# Antibody substitutions against ribosomal protein bS18

Target, bacterial small ribosomal subunit protein bS18: MRRKMMRRPRRIIRIKDCPYCKNLIEPDYKEVDNLKHYISERGKILPKSLSGICQKHQLRLTKSIKQARYLALLPFLVRPS

Starting antibody Fv, numbered sequentially along each chain: VH: QVQLVQSGAEVKKPGSSVKVSCKASGGDISRYRISWVRQAPGQGLEWMGWIRNYYNRSNYAQKFQGRVIITADESSNTAYMELNSLKSEDTAVYYCAKQKYDFYYNPHGHVPHWLDIWGQGTMVTVSS VL: DIVLTQTPLSLPVSLGDQASISCRSSQSLEESDGYDNLHWYLQKPGQSPKLLIYKVSERASGVPDRFSGSGSGTDFTLKISRVEAEDLGVYFCSQELSDNRFTFGAGTKLELK

Here is the predicted structure of the unmutated complex.
Amino acid sequence: MRRKMMRRPRRIIRIKDCPYCKNLIEPDYKEVDNLKHYISERGKILPKSLSGICQKHQLRLTKSIKQARYLALLPFLVRPS
Amino acid sequence: QVQLVQSGAEVKKPGSSVKVSCKASGGDISRYRISWVRQAPGQGLEWMGWIRNYYNRSNYAQKFQGRVIITADESSNTAYMELNSLKSEDTAVYYCAKQKYDFYYNPHGHVPHWLDIWGQGTMVTVSS
Amino acid sequence: DIVLTQTPLSLPVSLGDQASISCRSSQSLEESDGYDNLHWYLQKPGQSPKLLIYKVSERASGVPDRFSGSGSGTDFTLKISRVEAEDLGVYFCSQELSDNRFTFGAGTKLELK
């Protein structure tokens, strides 16, 4: 059996290509299941360093999540511990 | 609910062109990729291309490159597929379909898409 | 282009039978996030195709749990545990992994014996 590759991907691979830019999609407040991927268990919007989203789309994502919450399409619920 | 309603059946002569429309309701067509797929009588599905109008981007199947033009008009909320230089083998039902995607925190970037809402189809008959 | 090969092309069944449809890909459909880019559509007689299953195993809204999808890499299967009359029609597998270009299998016609 061959030993697993020891090299980690280069920083270029870990420089996150924004999935919205790469896939020609935009955050959409009506697509709540997609927005949920960027909300923590406690309901916080994930920072771009963790989500891999460019600054432009992070701003749009934040607006879409806030709009979805305002329209009651996403809960503000923070799961109690 | 997004709905897609296509224009009516057409009969065309070889060498001519056809332009099929696909009007969206319940959503803004500029927010979606719209694919065109055709089905010859008794045959399977054949993808022709898609448009992502917001980004002024399109993608065509190699077979149709140079013959197909897919456009969209935001003001009428309508996508169009124009097929040029028609031949008898272009006789088919032509469908428009809205793409849907699902992605999660994916640092490597590809987001899978599938065709979740389809129009009713438009029969195009090419006969001499 | 990625070629999808469906077998069988015709599947005669009795109502209540289990049905199994295969889709084999010319190359791996695995995404970088570990999901496979393989979807299923059902076209009932005289109708437009409709989404049945996406990402191998996820049922579309309103699709009953007698439909299940499985597989990975190059080999995928759609199963129907108990065929009902409304399940008759043509099943297509599909992918768009390479350059966001869709390809379809040739279809499997599920029909009564």

All structures and binding effects here are predictions, not measurements, and may be mistaken.

## 1. Heavy-chain Tyr54Arg and Asp102Gly

Together these substitutions leave predicted binding about unchanged, so the starting design remains the parent. In CDR-H2, Tyr54 rests against target Glu26, whereas arginine finds no stable partner. In CDR-H3, Asp102's hydrogen bond to target His37 gives way to one from the glycine backbone to target Asn34. The pose moves, breaking heavy-chain Arg31's salt bridge with target Asp28 but bringing heavy-chain Trp50 and Arg52 against target Leu24. These changes may cancel out.

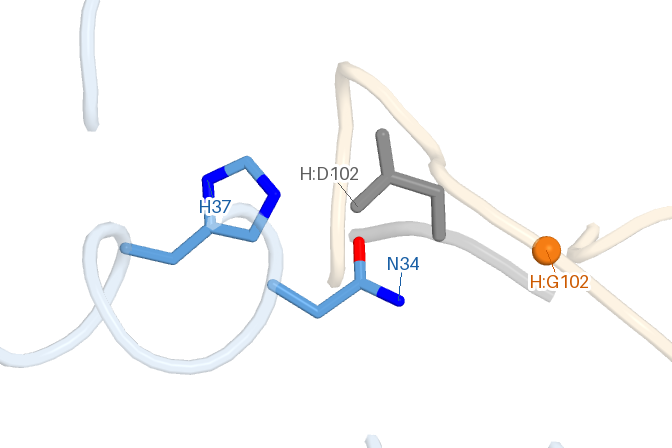
Heavy-chain Asp102Gly near target Asn34 and His37, with the old side chain gray, the new one orange and target residues blue. These views use one predicted model apiece and draw its polar contacts as dashes; only those that persist from model to model count as bonds in the text.

## 2. Heavy-chain Tyr104Ser and Gly109Leu

This CDR-H3 pair gives a predicted gain and becomes the parent. Tyr104 lies against target His37, which serine only brushes. Gly109's backbone hydrogen bond to target Asn23 disappears, and leucine just grazes target Lys22. Heavy-chain Tyr101 and Val111 also lose hydrogen bonds. These losses do not explain the gain, and neither substitution can be credited alone.

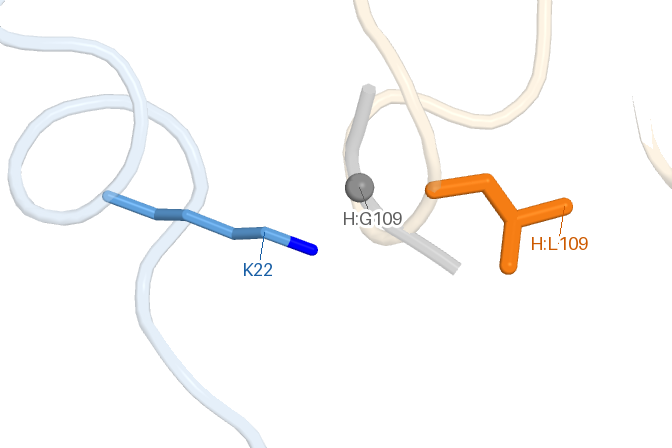
Heavy-chain Gly109Leu beside target Lys22, with the old binder overlaid on the new pose.

## 3. Heavy-chain Tyr54Asn

Tyr54Asn is a poorer predicted binder than the parent and is dropped. The tyrosine ring covers target Glu26, while asparagine holds no lasting contact, probably because it is too short. A new backbone hydrogen bond from heavy-chain Leu109 to target Lys22 does not appear to compensate.

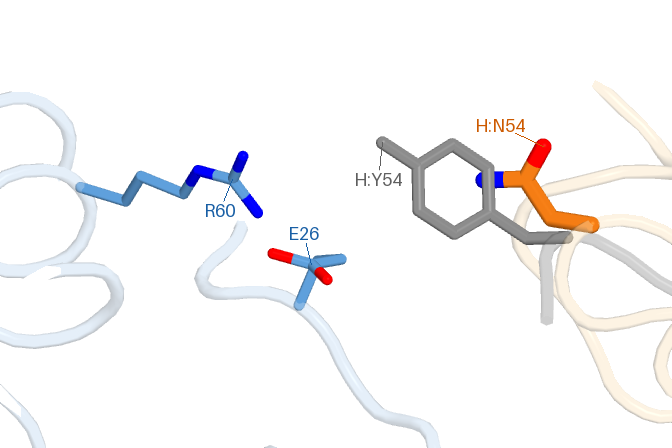
Heavy-chain Tyr54Asn with target Glu26 and Arg60.

## 4. Heavy-chain Arg57Lys and Phe103Tyr

The combination is predicted to diminish binding sharply, and the parent stands. In the parent, CDR-H2 Arg57 leans on target Leu24, and CDR-H3 Phe103 nestles among target Pro19, Tyr20, Ile25, Asn34 and Tyr38. The variant cannot be placed reliably, so its contacts are unknown. An added hydroxyl could crowd that largely nonpolar site, though this design cannot separate the two substitutions.

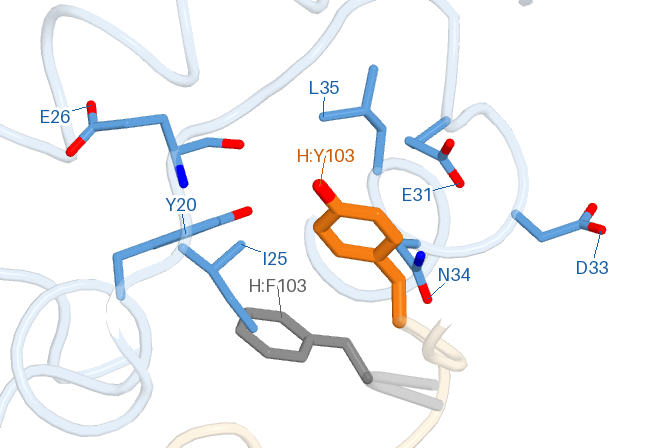
Heavy-chain Phe103Tyr overlaid on the parent's pose, near target Tyr20, Ile25 and Asn34.

## 5. Heavy-chain Arg57Lys

Alone, Arg57Lys is superior by the score and is carried forward. Lysine keeps the positive charge and, like arginine, lies against target Leu24. The pose shifts, but the contacts offer no clear reason for the gain. The result points to Phe103Tyr as the likely liability in design 4.

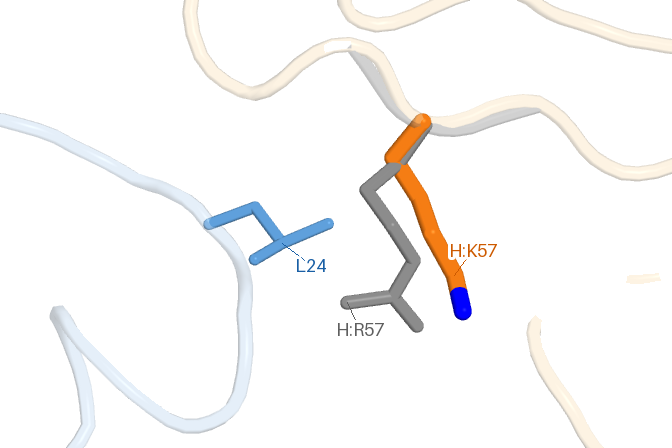
Heavy-chain Arg57Lys beside target Leu24, with the old binder overlaid on the new pose.

## 6. Heavy-chain Arg33Ser, Tyr101Leu, Phe103Met and Tyr105Met

These four substitutions produce a predicted loss and are set aside. In CDR-H1, serine gives up Arg33's hydrogen bond to the target Asn23 backbone. In CDR-H3, Leu101 still meets target Ile25 but trades Tyr101's packing on target Asn34 for a backbone hydrogen bond. Met103 occupies much of the phenylalanine's site, and Met105 reaches target Leu46, where tyrosine had only glancing contacts elsewhere. Heavy-chain Arg31 loses its salt bridge as the pose moves. No single cause can be isolated.

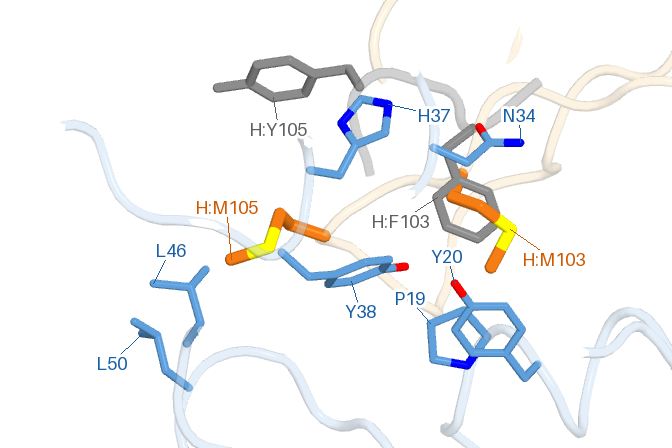
Heavy-chain Phe103Met and Tyr105Met with target Pro19, Tyr20, Tyr38 and Leu46.

## 7. Heavy-chain Leu109Asn

Leu109Asn is inferior by the score, so leucine stays. Both side chains merely skim target Lys22, and asparagine also brushes target Asn23. Such faint contacts leave the loss unexplained.

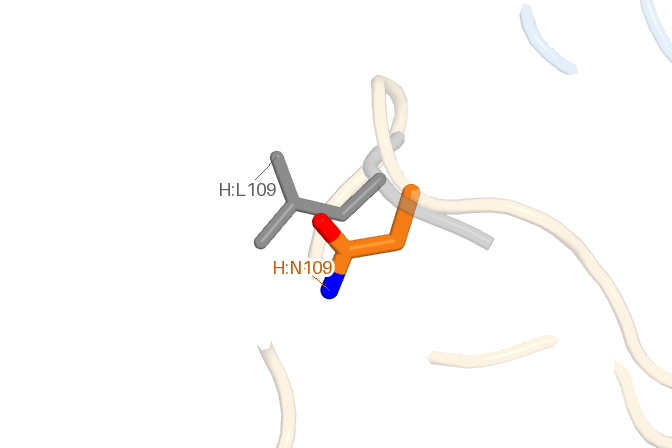
Heavy-chain Leu109Asn, with the old binder overlaid on the new pose and no target residue close enough to draw.

## 8. Heavy-chain Tyr55His and Phe103Leu

The pair makes a poorer predicted binder and is not kept. CDR-H2 Tyr55 lies across target Leu24 and Glu26, hydrogen bonding to Glu26 and the Ile25 backbone. The shorter histidine retains only a light touch on Glu26, and the pose shifts. Leu103 preserves the phenylalanine's contacts with target Tyr20, Asn34, His37 and Tyr38. Losing Tyr55 therefore seems the likelier cause, although neither substitution is tested alone.

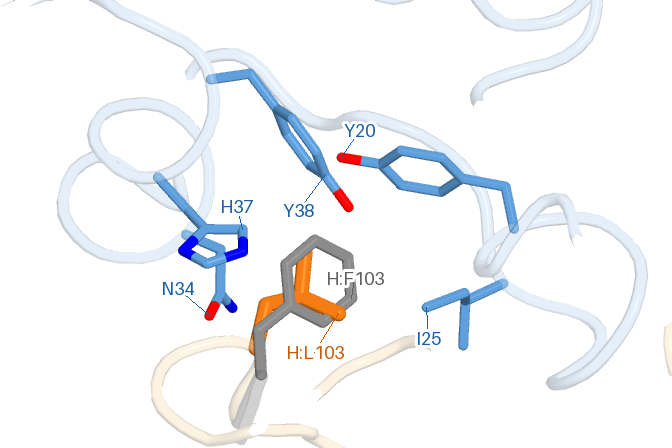
Heavy-chain Phe103Leu among target Tyr20, Asn34, His37 and Tyr38.

## 9. Heavy-chain Arg52Phe, Tyr101Gln and Tyr105His, with light-chain Tyr35Pro

A large predicted loss follows, leaving the parent in place. No dependable pose emerges. In the parent, heavy-chain Arg52 hydrogen bonds to the target Leu24 backbone, which a phenylalanine side chain cannot do, and heavy-chain Tyr101 rests on target Ile25 and Asn34. Heavy-chain Tyr105 and light-chain Tyr35 make only marginal contact, though proline could distort CDR-L1. Any of the four may contribute.

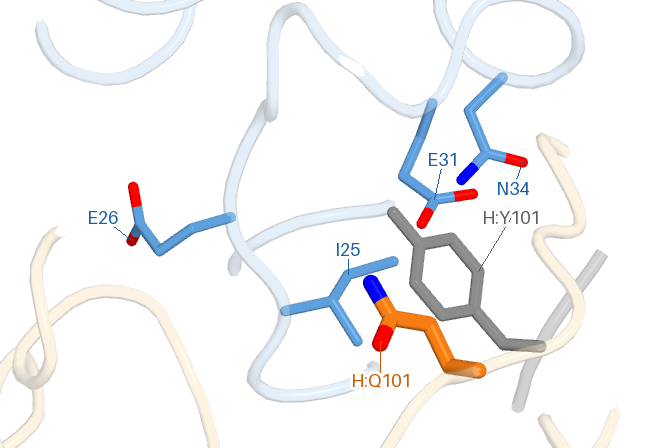
Heavy-chain Tyr101Gln with target Ile25, Glu26, Glu31 and Asn34.

## 10. Heavy-chain Phe103Ala

Phe103Ala is far inferior by the score and is discarded. The parent's ring sits among target Tyr20, Asn34, His37 and Tyr38, while the alanine variant has no reliable placement. A methyl group presumably leaves this site unfilled. Since nothing else changes, this is the clearest evidence that position 103 anchors the modelled interface.

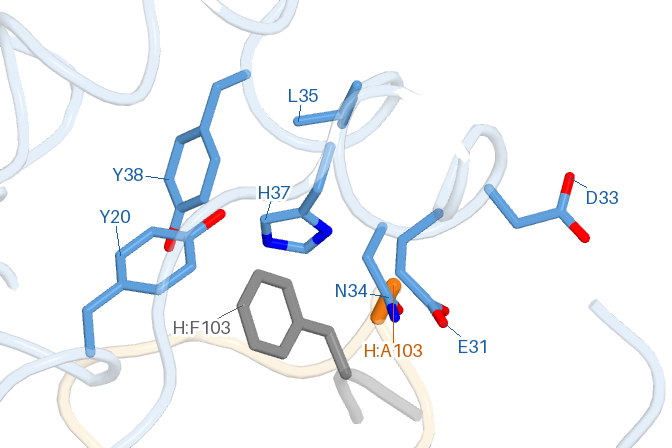
Heavy-chain Phe103Ala overlaid on the parent's pose, near target Tyr20, Asn34, His37 and Tyr38.

## 11. Heavy-chain Tyr54Asp and light-chain Ser32Gln

This design is a much poorer predicted binder, and the parent is retained. Heavy-chain Asp54 loses the tyrosine's contact with target Glu26, and the shifted pose breaks heavy-chain Arg31's salt bridge. Light-chain position 32 has no persistent target contact with either residue. Repulsion from Glu26 could explain why aspartate fares badly while arginine is tolerated in design 1, but both come with a second substitution.

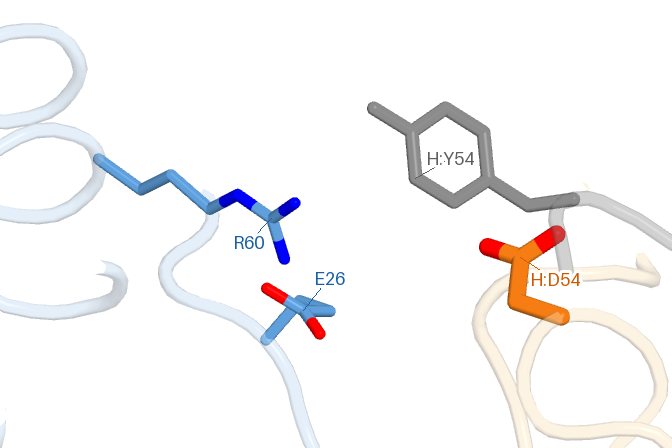
Heavy-chain Tyr54Asp with target Glu26 and Arg60.

## 12. Heavy-chain Ser104Lys

Ser104Lys is predicted to diminish binding and is not adopted. Serine's slight contact with target His37 vanishes, and lysine finds no steady replacement. The pose moves, and heavy-chain Pro107 also comes off His37. A long, positive side chain may be unwelcome near this arginine-rich target.

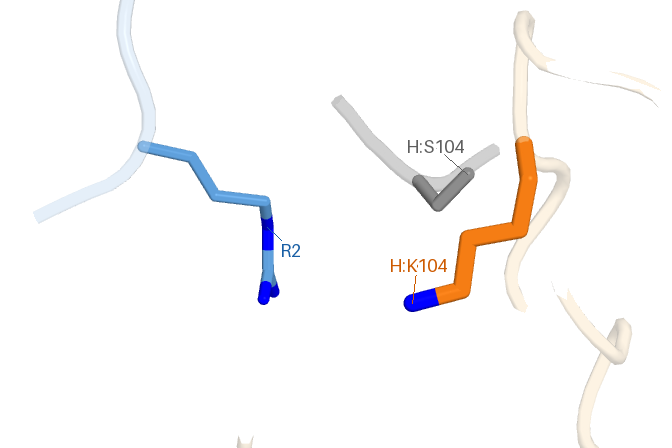
Heavy-chain Ser104Lys with target Arg2.

## 13. Heavy-chain Tyr101Thr and Pro107Arg

These substitutions bring a steep predicted loss, so the parent continues. In the parent, Tyr101 covers target Ile25 and Asn34, and Pro107 fits against target Pro19 and His37. The variant's pose is too uncertain to interpret. Threonine offers less packing surface, while arginine removes proline's rigidity and adds positive charge, so either could unsettle CDR-H3.

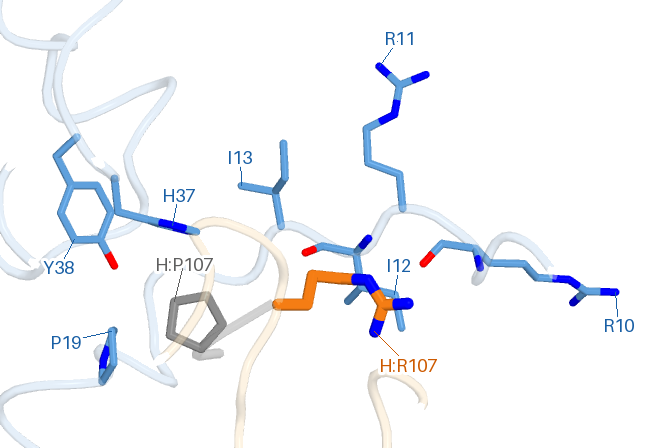
Heavy-chain Pro107Arg overlaid on the parent's pose, near target Arg10, Arg11, Pro19 and His37.

## 14. Heavy-chain Arg33Ile and His108Gly

The pair is inferior by the score and is left behind. Isoleucine lacks Arg33's hydrogen bond to the target Asn23 backbone and just grazes target Ile25. CDR-H3 His108 bonds to the backbones of target Arg14, Asp17 and Ser51 and presses against target Pro19 and Gly52. Glycine keeps only a backbone link to Asp17. In the shifted pose, heavy-chain Arg52 and Leu109 gain bonds to target Asn23, apparently too little to offset the losses.

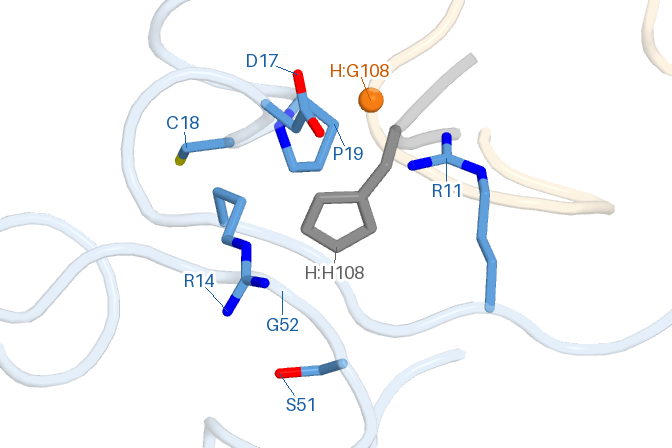
Heavy-chain His108Gly with target Arg14, Asp17, Pro19, Ser51 and Gly52.

## 15. Heavy-chain Gln99Arg, Asp102Ser, Leu109Asn and His113Gln

This CDR-H3 set is predicted to boost binding and becomes the parent. Gln99 has no stable target contact, but the longer arginine hydrogen bonds to the backbones of target Asn23 and Leu24. Gln113 turns histidine's faint contact with target Asn23 into a hydrogen bond, and heavy-chain Trp50 and Arg52 settle against target Leu24. Positions 102 and 109 remain peripheral. The new bonds plausibly drive the gain, though neither is isolated. Leu109Asn, unfavorable alone in design 7, may simply be carried along.

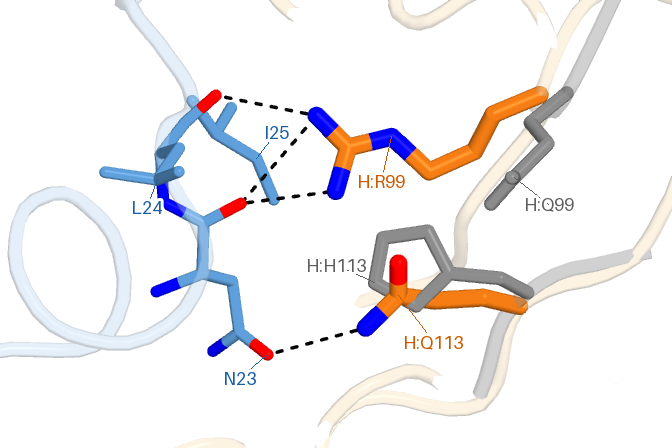
Heavy-chain Gln99Arg and His113Gln with target Asn23, Leu24 and Ile25.

## The resulting design

Design 15 is the best overall and a far better predicted binder than the start, with moderate confidence in its modelled interface. It carries heavy-chain Arg57Lys, Gln99Arg, Asp102Ser, Tyr104Ser, Gly109Asn and His113Gln.

Final sequence: VH: QVQLVQSGAEVKKPGSSVKVSCKASGGDISRYRISWVRQAPGQGLEWMGWIRNYYNKSNYAQKFQGRVIITADESSNTAYMELNSLKSEDTAVYYCAKRKYSFSYNPHNHVPQWLDIWGQGTMVTVSS VL: DIVLTQTPLSLPVSLGDQASISCRSSQSLEESDGYDNLHWYLQKPGQSPKLLIYKVSERASGVPDRFSGSGSGTDFTLKISRVEAEDLGVYFCSQELSDNRFTFGAGTKLELK

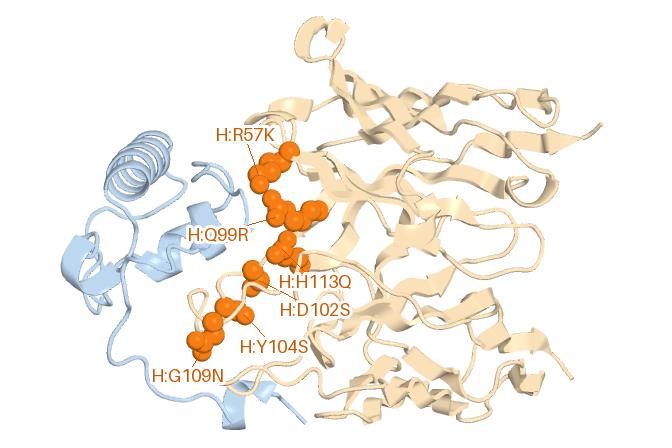
The final complex, with the target pale blue, the binder pale orange and side chains that differ from the start as orange spheres.

## What the predictions favor against bS18

The heavy chain carries the modelled interface. On the helical patch of target Pro19, Tyr20, Asn34, His37 and Tyr38, the predictions favor a large nonpolar side chain at heavy-chain 103, with phenylalanine the best tried. Heavy-chain Tyr101, Pro107 and His108 add surrounding packing and hydrogen bonds.

Along target Asn23 to Glu26, they favor hydrogen-bond donors that reach the backbone, as heavy-chain Arg52, Tyr55 and Arg99 do, with heavy-chain Gln113 bonding to Asn23. Heavy-chain Trp50 and Lys57 cover target Leu24, Tyr54 covers target Glu26, and Arg31 pairs with target Asp28.

In the heavy chain, single substitutions argue against alanine at 103, asparagine at 54 and lysine at 104. Combined substitutions also caution, less firmly, against tyrosine at 103, aspartate at 54, and replacing Arg33, Tyr55, Tyr101, Pro107 or His108.